Student: The target is a bacterial HicB-like antitoxin domain-containing protein: MKTVDAVADEIRFTTEWGGLIRYVFIPDPFVSEDVGHRVTRDEAISYVRENLERYRSEARAQHGDDSREKIVILARPSGEGGRSRLED

The starting nanobody, numbered sequentially along its chain, is: QVQLQESGGGLVQAGGSLRLSCAASGRLSDNDYVGWFRQAPGKEREFVATVYLKSGSIVYADFVKGRFTLSRDNAKNMVYLQMNSLKPEDTAVYYCGALLIFKAGGRWRAKWYWGQGTQVTVSS

Modelled complex:
């Protein structure tokens, strides 16, 4: 079961791809932007939980299946490509 | 834009300690993350530790928790990594990284910026 919770001002969840369990952290501004307005911590958690596969897919696309990195901080680069972890 | 400069690497005996420093010049904001990654020869670059500047919340990779401590000096735009109980397996180039989170074109975006790295070598 995937768990969504808050750590300080961040939303995080655990997931799995490429044979590794990974911890994905979502910066606060991204959740508020996706909802379309400012949200409480509980509202952000609920939104991410209801949209979990979308955030998981975004994080997976960002990192790729080959990466051994377990800690993923979601990034949204301005360009096409989706490679934002260690490459810029 | 931000520029990052690492220092404090070197050669140390197993069980020893080093303190890495990262000086950030340019602009950091509360939405940004700053931290440390490392890359050993023939291996992928891997996460070590970050701090979220808004909350001060620190995340460590499982392999380094308890031996390394990330700290910061906000007035000087400095981030540190105190590394204790070093092992030969910690040998790597250590990179300071910052994830800048900013608005562009009305949407939130993010970009990683990296320093040049500092070599840490732990002899047995």
């Amino acid at each position: 079961m995937k768990t969504v919770d808050a750590v300080a001002d961040e939303i995080r969840f655990t997931t799995e791809w490429g044979g590794l369990i990974r911890y994905v952290f979502i910066p606060d501004p991204f959740v508020s932007e996706d909802v379309g307005h400012r949200v409480t911590r509980d509202e952000a958690i609920s939104y991410v939980r209801e949209n979990l596969e979308r955030y998981r897919s975004e994080a997976r696309a960002q990192h790729g299946d080959d990466s051994r990195e377990k800690i993923v901080i979601l990034a949204r680069p301005s360009g096409e490509g989706g490679r934002s972890r260690l490459e810029d | 834009q931000v520029q990052l400069q690492e220092s404090g690497g070197g050669l140390v005996q197993a069980g020893g300690s080093l303190r890495l420093s990262c000086a950030a010049s340019g602009r950091l904001s509360d939405n940004d993350y700053v931290g440390w990654f490392r890359q050993a020869p023939g291996k992928e670059r891997e996460f070590v530790a970050t701090v979220y500047l808004k909350s001060g919340s620190i995340v460590y990779a499982d392999f380094v928790k308890g031996r390394f401590t990330l700290s910061r000096d906000n007035a000087k735009n400095m981030v540190y990594l105190q590394m204790n109980s070093l092992k030969p397996e910690d040998t790597a180039v250590y990179y300071c990284g910052a994830l800048l989170i900013f608005k562009a074109g009305g949407r939130w975006r993010a970009k990683w910026y990296w320093g040049q790295g500092t070599q840490v070598t732990v002899s047995s």

Tutor: All structures and binding effects here are computed predictions, not laboratory measurements.

Student: The first step swaps the binder's Y to I at position 33, in CDR1, and L to F at position 99, in CDR3. What happens?

Tutor: Computed binding goes down sharply. In the starting design, our baseline, Y33 hydrogen bonds to the target's E10 and rests against its P27 and I73, while L99 also meets I73. The variant has no reliable placement. Isoleucine cannot make that hydrogen bond, but two neighbors change together, so the cause is uncertain.

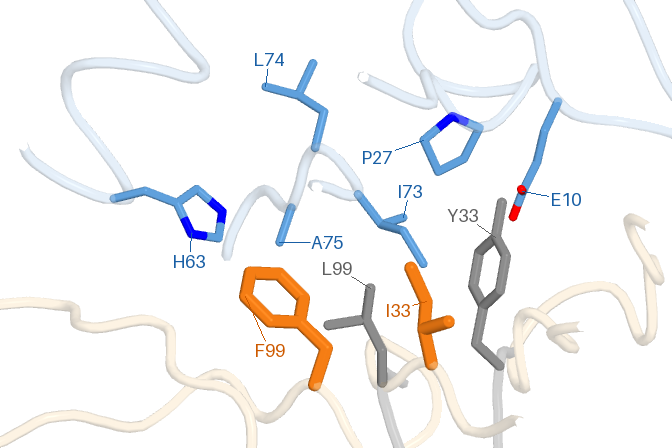
Positions 33 (Y to I) and 99 (L to F) near target E10, P27 and I73, with old side chains gray, new ones orange and target residues blue. Dashes in these pictures mark polar contacts in a single prediction; the text goes by what most predictions agree on, which may be fewer bonds.

Student: What about Y to F at position 33, L to P at 99 and R to D at 107?

Tutor: Predicted binding is greatly reduced, and the pose is again uncertain. Phenylalanine lacks the hydroxyl that reaches the target's E10, and proline constrains the CDR3 backbone. Where the binder's R107 grazes the target's E33, aspartate would bring like charges together. Any of these could contribute.

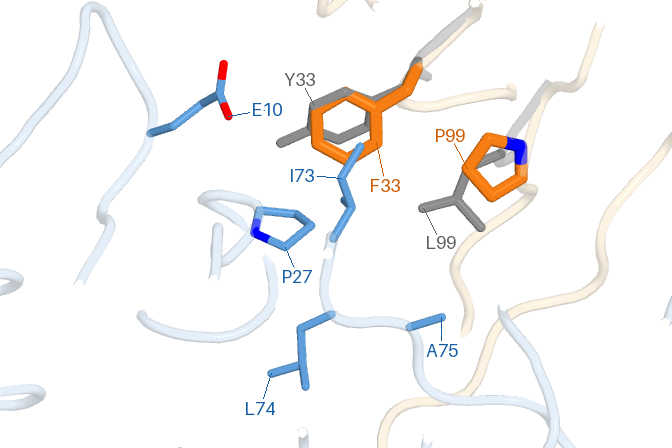
Y to F at 33 and L to P at 99, laid onto the baseline pose beside target E10, P27 and I73.

Student: In CDR2, suppose we swap Y to R at position 52 and K to R at 54.

Tutor: That is predicted to impair binding severely. In the baseline, the binder's Y52 lies against the target's E10, and K54 forms a salt bridge with the target's D28. Arginines might seem suited to these acidic partners, yet no dependable pose emerges.

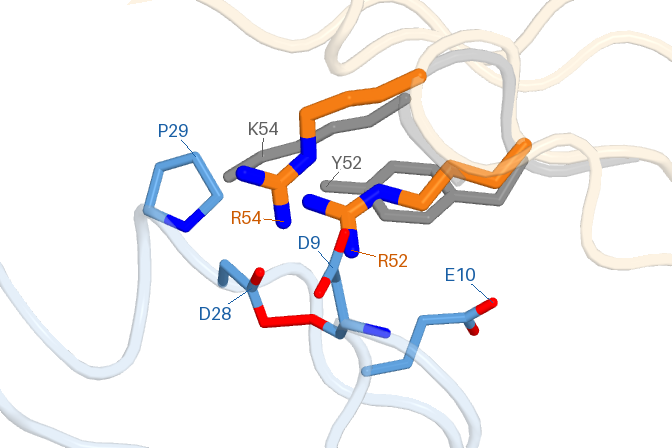
Y to R at 52 and K to R at 54, overlaid on the baseline pose near target D9, E10 and D28.

Student: And Y to H at position 52 with A to L at 110?

Tutor: Computed binding falls a long way, leaving no trustworthy pose. Histidine offers the target's E10 a smaller ring. The binder's A110, in CDR3, sits against target A75 and pairs backbone to backbone with R76. Leucine may crowd that close approach, though its effect isn't isolated.

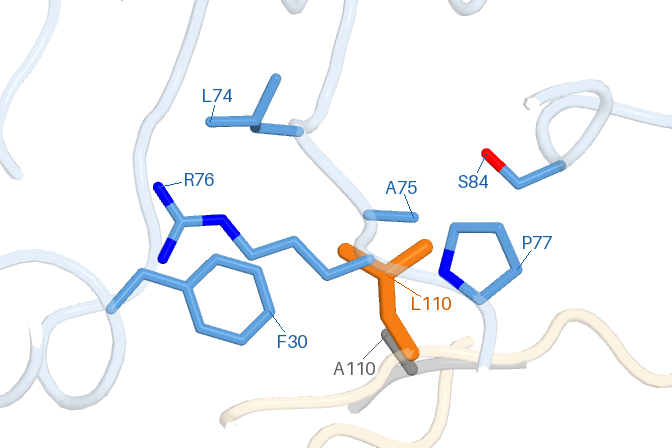
A to L at 110, laid onto the baseline pose among target L74, A75, R76 and P77.

Student: How do K to Y at position 54, S to N at 57 and G to D at 106 fare?

Tutor: Predicted binding is reduced, and the binder docks differently. Position 54 gives up its salt bridge to target D28, and the tyrosine lies against the target's S78 and G79 instead. The binder's S57 only brushes target V7, A8 and E10, and G106 brushes target E33; neither replacement keeps a stable contact. Losing the charge pair may help unseat the pose.

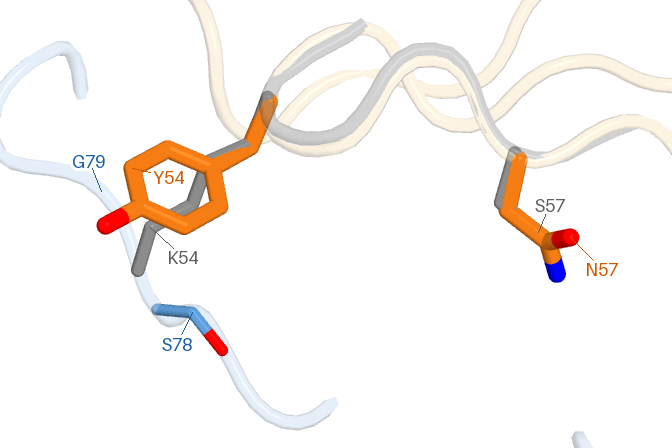
K to Y at 54 and S to N at 57, with the old binder laid onto the new pose and target S78 and G79 drawn.

Student: What does K to R at position 54 do alone?

Tutor: Computed binding goes down steeply, with no credible pose. Arginine keeps the positive charge, so the salt bridge to target D28 may depend on lysine's slimmer tip. This swap could also be enough to explain the earlier result with two arginines.

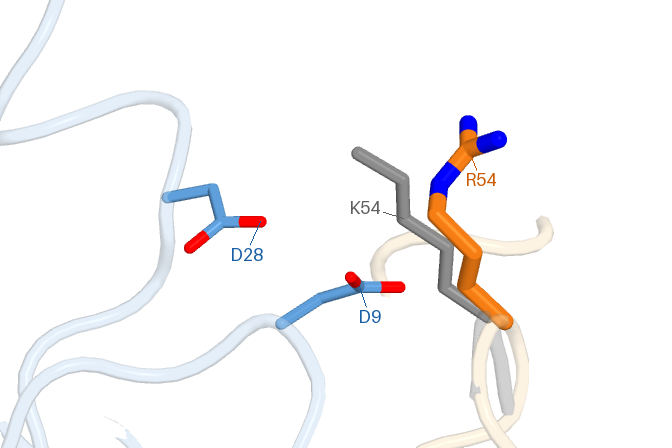
K to R at 54, overlaid on the baseline pose near target D9 and D28.

Student: And T to L at position 50, also in CDR2?

Tutor: It is predicted to impair binding heavily. The binder's T50 nestles against I73 on a target strand, whereas the leucine variant cannot be placed reliably. Although leucine is more hydrophobic, there may be too little room for it.

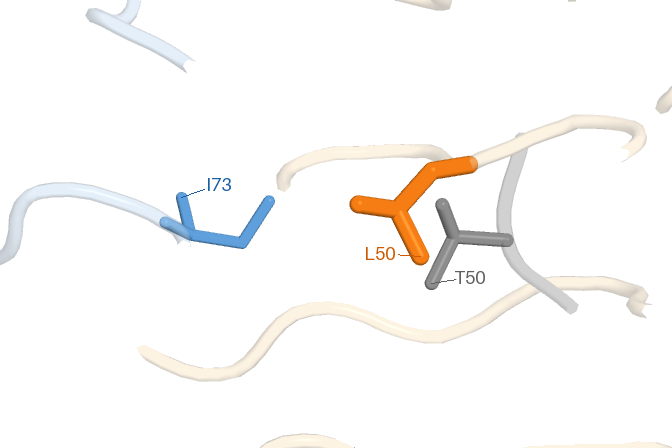
T to L at 50, beside target I73.

Student: Next come Y to R at position 52, R to M at 109 and A to S at 110.

Tutor: Predicted binding is improved, and this becomes the baseline. The binder's R52 trades tyrosine's contact with target E10 for a salt bridge to D28. M109 leans on target P77, where arginine met R76 and S78, plausibly relieving repulsion between two arginines. S110 keeps the backbone pairing with target R76 and adds another hydrogen bond to that backbone. In the framework, Y95 gains contact with target L86, while E44 loses target S67. The three swaps share the credit.

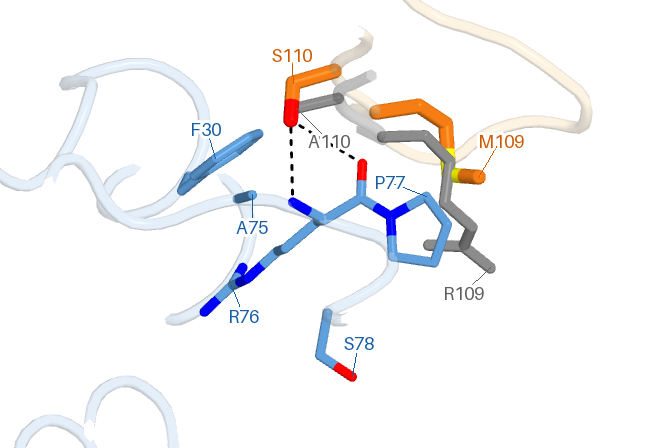
A to S at 110 and R to M at 109, alongside target A75, R76, P77 and S78.

Student: From there, what about Y to I at position 33 with K to E at 111?

Tutor: Computed binding goes up, so we carry both forward. By now the binder's Y33 touches target P27 and I73 without bonding to E10, which may make it easier to replace. I33 keeps only the hydrophobic contact with I73. In CDR3, K111 skims target E80, whereas E111 hydrogen bonds to target S78.

The pose also shifts. The binder's R52 and K54 lose their salt bridges to target D28, and R52 pairs with E10 instead. Framework E44 regains target S67 with a hydrogen bond, and Y95 leaves target L86. The gain may belong to this whole rearrangement.

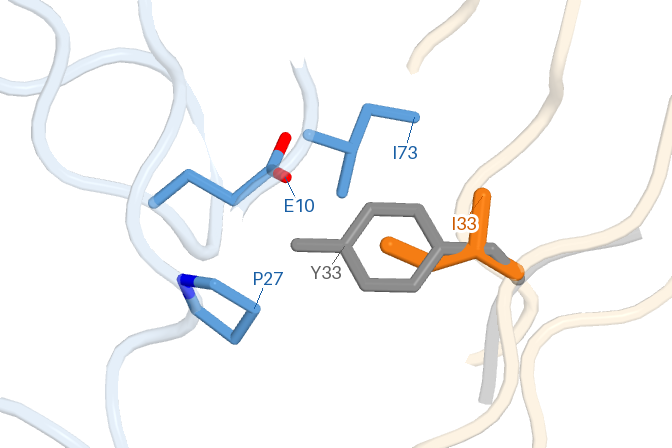
Y to I at 33, near target E10, P27 and I73.

Student: Suppose we swap S to L at position 55 and F to Y at 102.

Tutor: Predicted binding is much reduced. The binder's S55, in CDR2, hydrogen bonds to the target's D9 through both side chain and backbone. Leucine merely rests against A8 and D9, making neither bond. In CDR3, F102 has no lasting contact, and tyrosine only grazes target S78. The lost hydrogen bonds are the likelier cause.

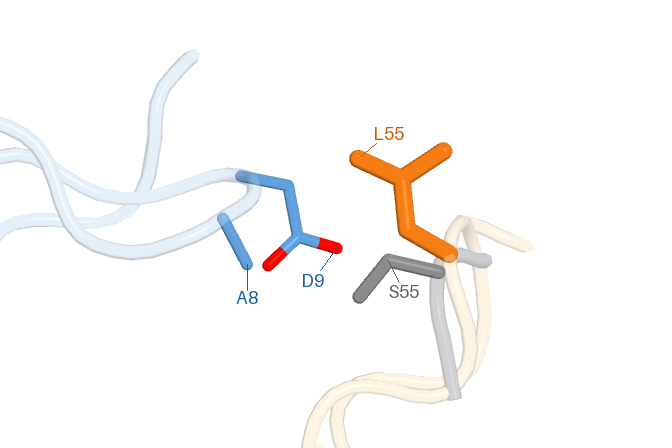
S to L at 55, next to target A8 and D9.

Student: What follows from N to G at position 31, S to N at 55 and V to M at 59?

Tutor: Computed binding drops sharply, and no convincing pose remains. The binder's N31, in CDR1, only skims target P29, but the CDR2 swaps alter firmer contacts: S55 with target D9, and V59 with target F25. Both replacements are longer and may fit poorly, though I can't separate the three effects.

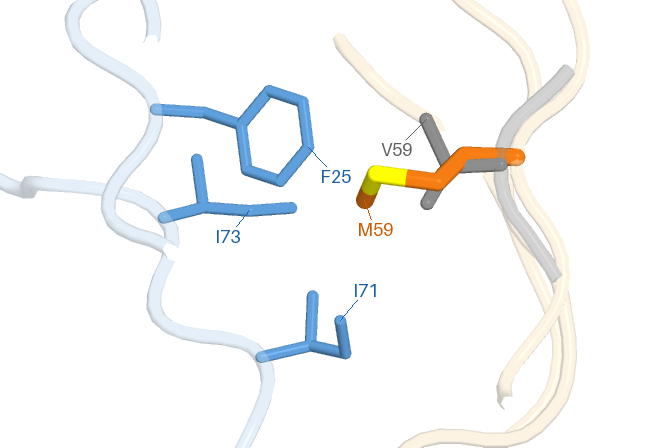
V to M at 59, laid onto the baseline pose by target F25, I71 and I73.

Student: Within CDR3, how about G to L at position 105, G to N at 106 and R to F at 107?

Tutor: Together they are predicted to impair binding greatly, leaving the placement unresolved. Contacts explain little: the binder's G105 has no consistent partner, and G106 and R107 just brush target E33. Perhaps the loop needs its glycines to turn, since glycine allows backbone angles that other residues resist.

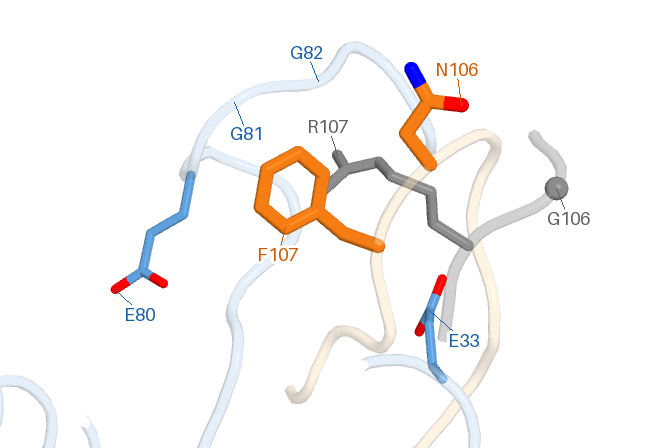
R to F at 107 and G to N at 106, overlaid on the baseline pose near target E33, E80, G81 and G82.

Student: And W to Y at position 108 by itself?

Tutor: Predicted binding is strongly reduced. Both residues lie against P29, F30 and E33 on a target helix and hydrogen bond to E33 through their own backbone. Elsewhere, the binder's N31 gains contact with target P29, and E44 loses its packing against target R68. These changes hardly explain so large a loss, but tryptophan's broader ring may cover the helix better.

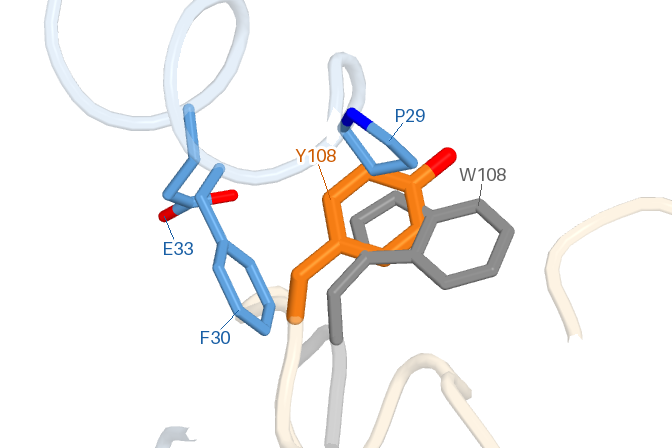
W to Y at 108, against target P29, F30 and E33.

Student: What does L to F at position 99 do alone?

Tutor: This swap is predicted to improve binding, and it joins the baseline. The binder's L99 only just reaches target I73, L74 and A75, while phenylalanine settles against I73 and A75, apparently filling a hydrophobic gap. R52 loses a contact with target D9. The binder now carries both swaps from the first step, so their effect seems to depend on the surrounding residues and pose.

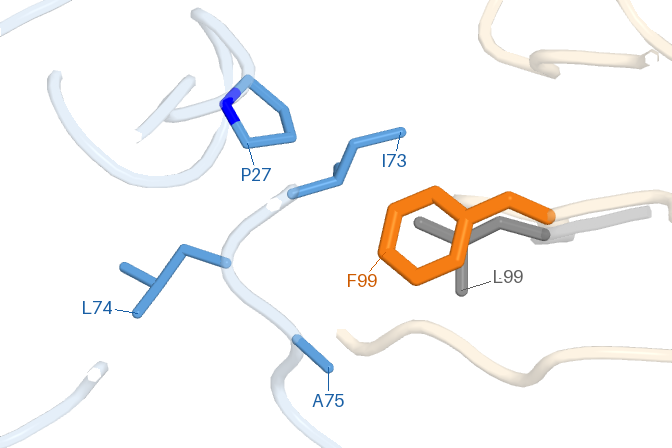
L to F at 99, beside target P27, I73, L74 and A75.

Student: Now take S to I at position 57, V to W at 59 and W to Y at 108.

Tutor: Computed binding goes down substantially. The binder's I57 presses on target A8, which serine only grazes. W59 keeps target F25 but exchanges I71 for E10. Y108 retains its helix contacts, and I101 gains target P29. However, K54 loses contact with target D9, and S55 loses both hydrogen bonds to it. The added bulk may displace CDR2, and Y108 is already unfavorable alone.

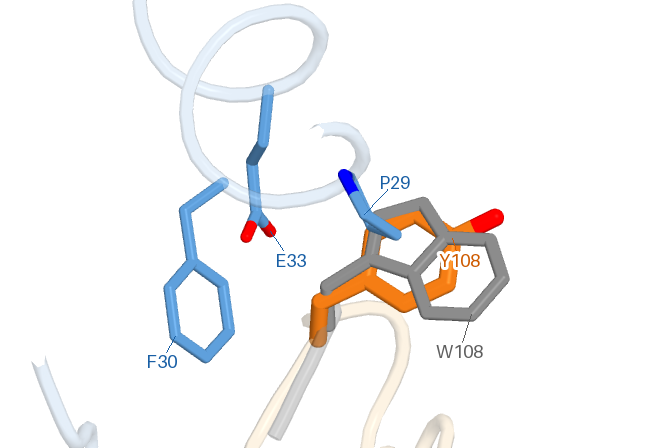
W to Y at 108, with target P29, F30 and E33.

Student: How about R to N at position 107?

Tutor: Predicted binding is essentially unchanged, so the baseline keeps arginine. Either residue makes only glancing contact with the target's E33, suggesting that a positive charge adds little here.

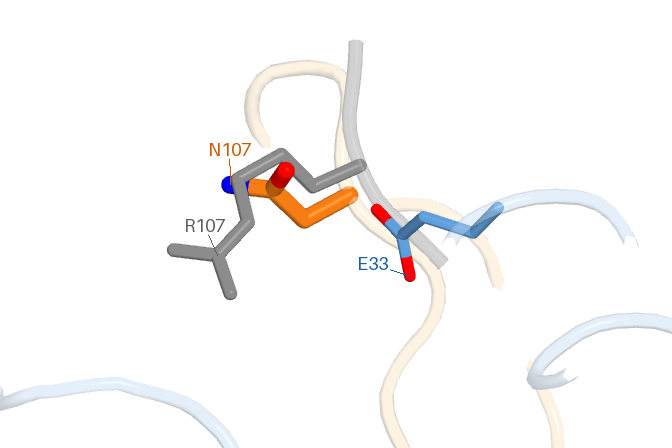
R to N at 107, near target E33.

Student: And R to Y at position 52 with S to G at 57?

Tutor: Computed binding falls markedly. The binder's R52 lies against target E10 and forms a salt bridge with it, whereas tyrosine only brushes D28. Glycine gives up serine's faint contact with target A8. The binder's K54 returns to its salt bridge with target D28, and N31 and I101 gain target P29. But K54's contact and S55's backbone bond with target D9 disappear, as does E44's packing against target S67. R52 probably helps hold the shifted pose, though the glycine may matter too.

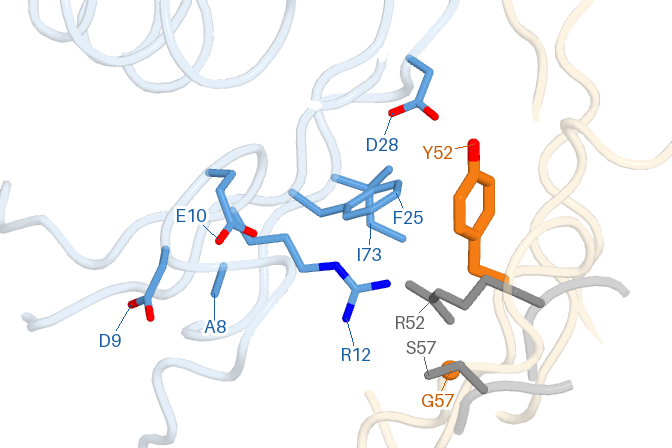
R to Y at 52 and S to G at 57, near target A8, D9, E10 and D28.

Student: Which design comes out best overall?

Tutor: The one carrying I33, R52, F99, M109, S110 and E111. Its predicted binding is greatly improved over the start, and its interface is modelled with confidence: QVQLQESGGGLVQAGGSLRLSCAASGRLSDNDIVGWFRQAPGKEREFVATVRLKSGSIVYADFVKGRFTLSRDNAKNMVYLQMNSLKPEDTAVYYCGAFLIFKAGGRWMSEWYWGQGTQVTVSS

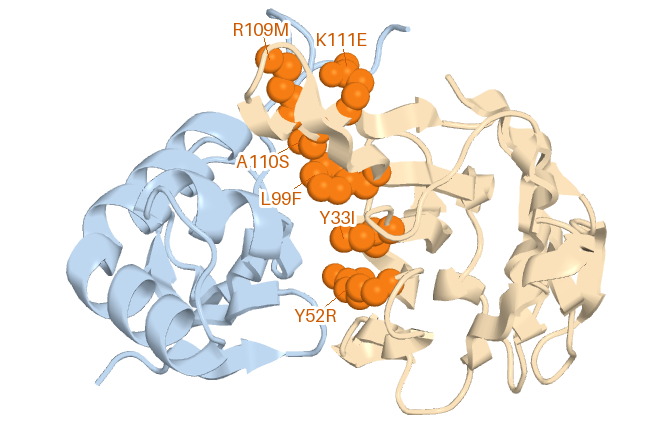
The final complex, with the target pale blue, the binder pale orange and side chains that differ from the start as orange spheres.

Student: So what does this target want from a binder?

Tutor: The predictions favor well-fitted hydrophobic side chains over its strands. The binder's I33, F99 and W112 gather around target I73, with F99 also reaching A75. F47 and V59 cover target I71, V59 meets F25, and I101 spans target P27 and F30. Against the helix, they favor tryptophan at binder position 108.

Around that core, they favor specific polar partners: the binder's R52 for target E10, S55 and K54 for target D9, and framework E44 for target S67 and R68. A small serine at 110 bonds to the backbone of target R76, beside an uncharged M109. Position 107 tolerates asparagine.

The clearest swaps to avoid are leucine at 50, arginine at 54 and tyrosine at 108, each predicted to impair binding alone. Combinations that enlarge positions 55 or 59, put leucine at 110 or replace both glycines at 105 and 106 also fare badly in the predictions, though the individual causes are less certain.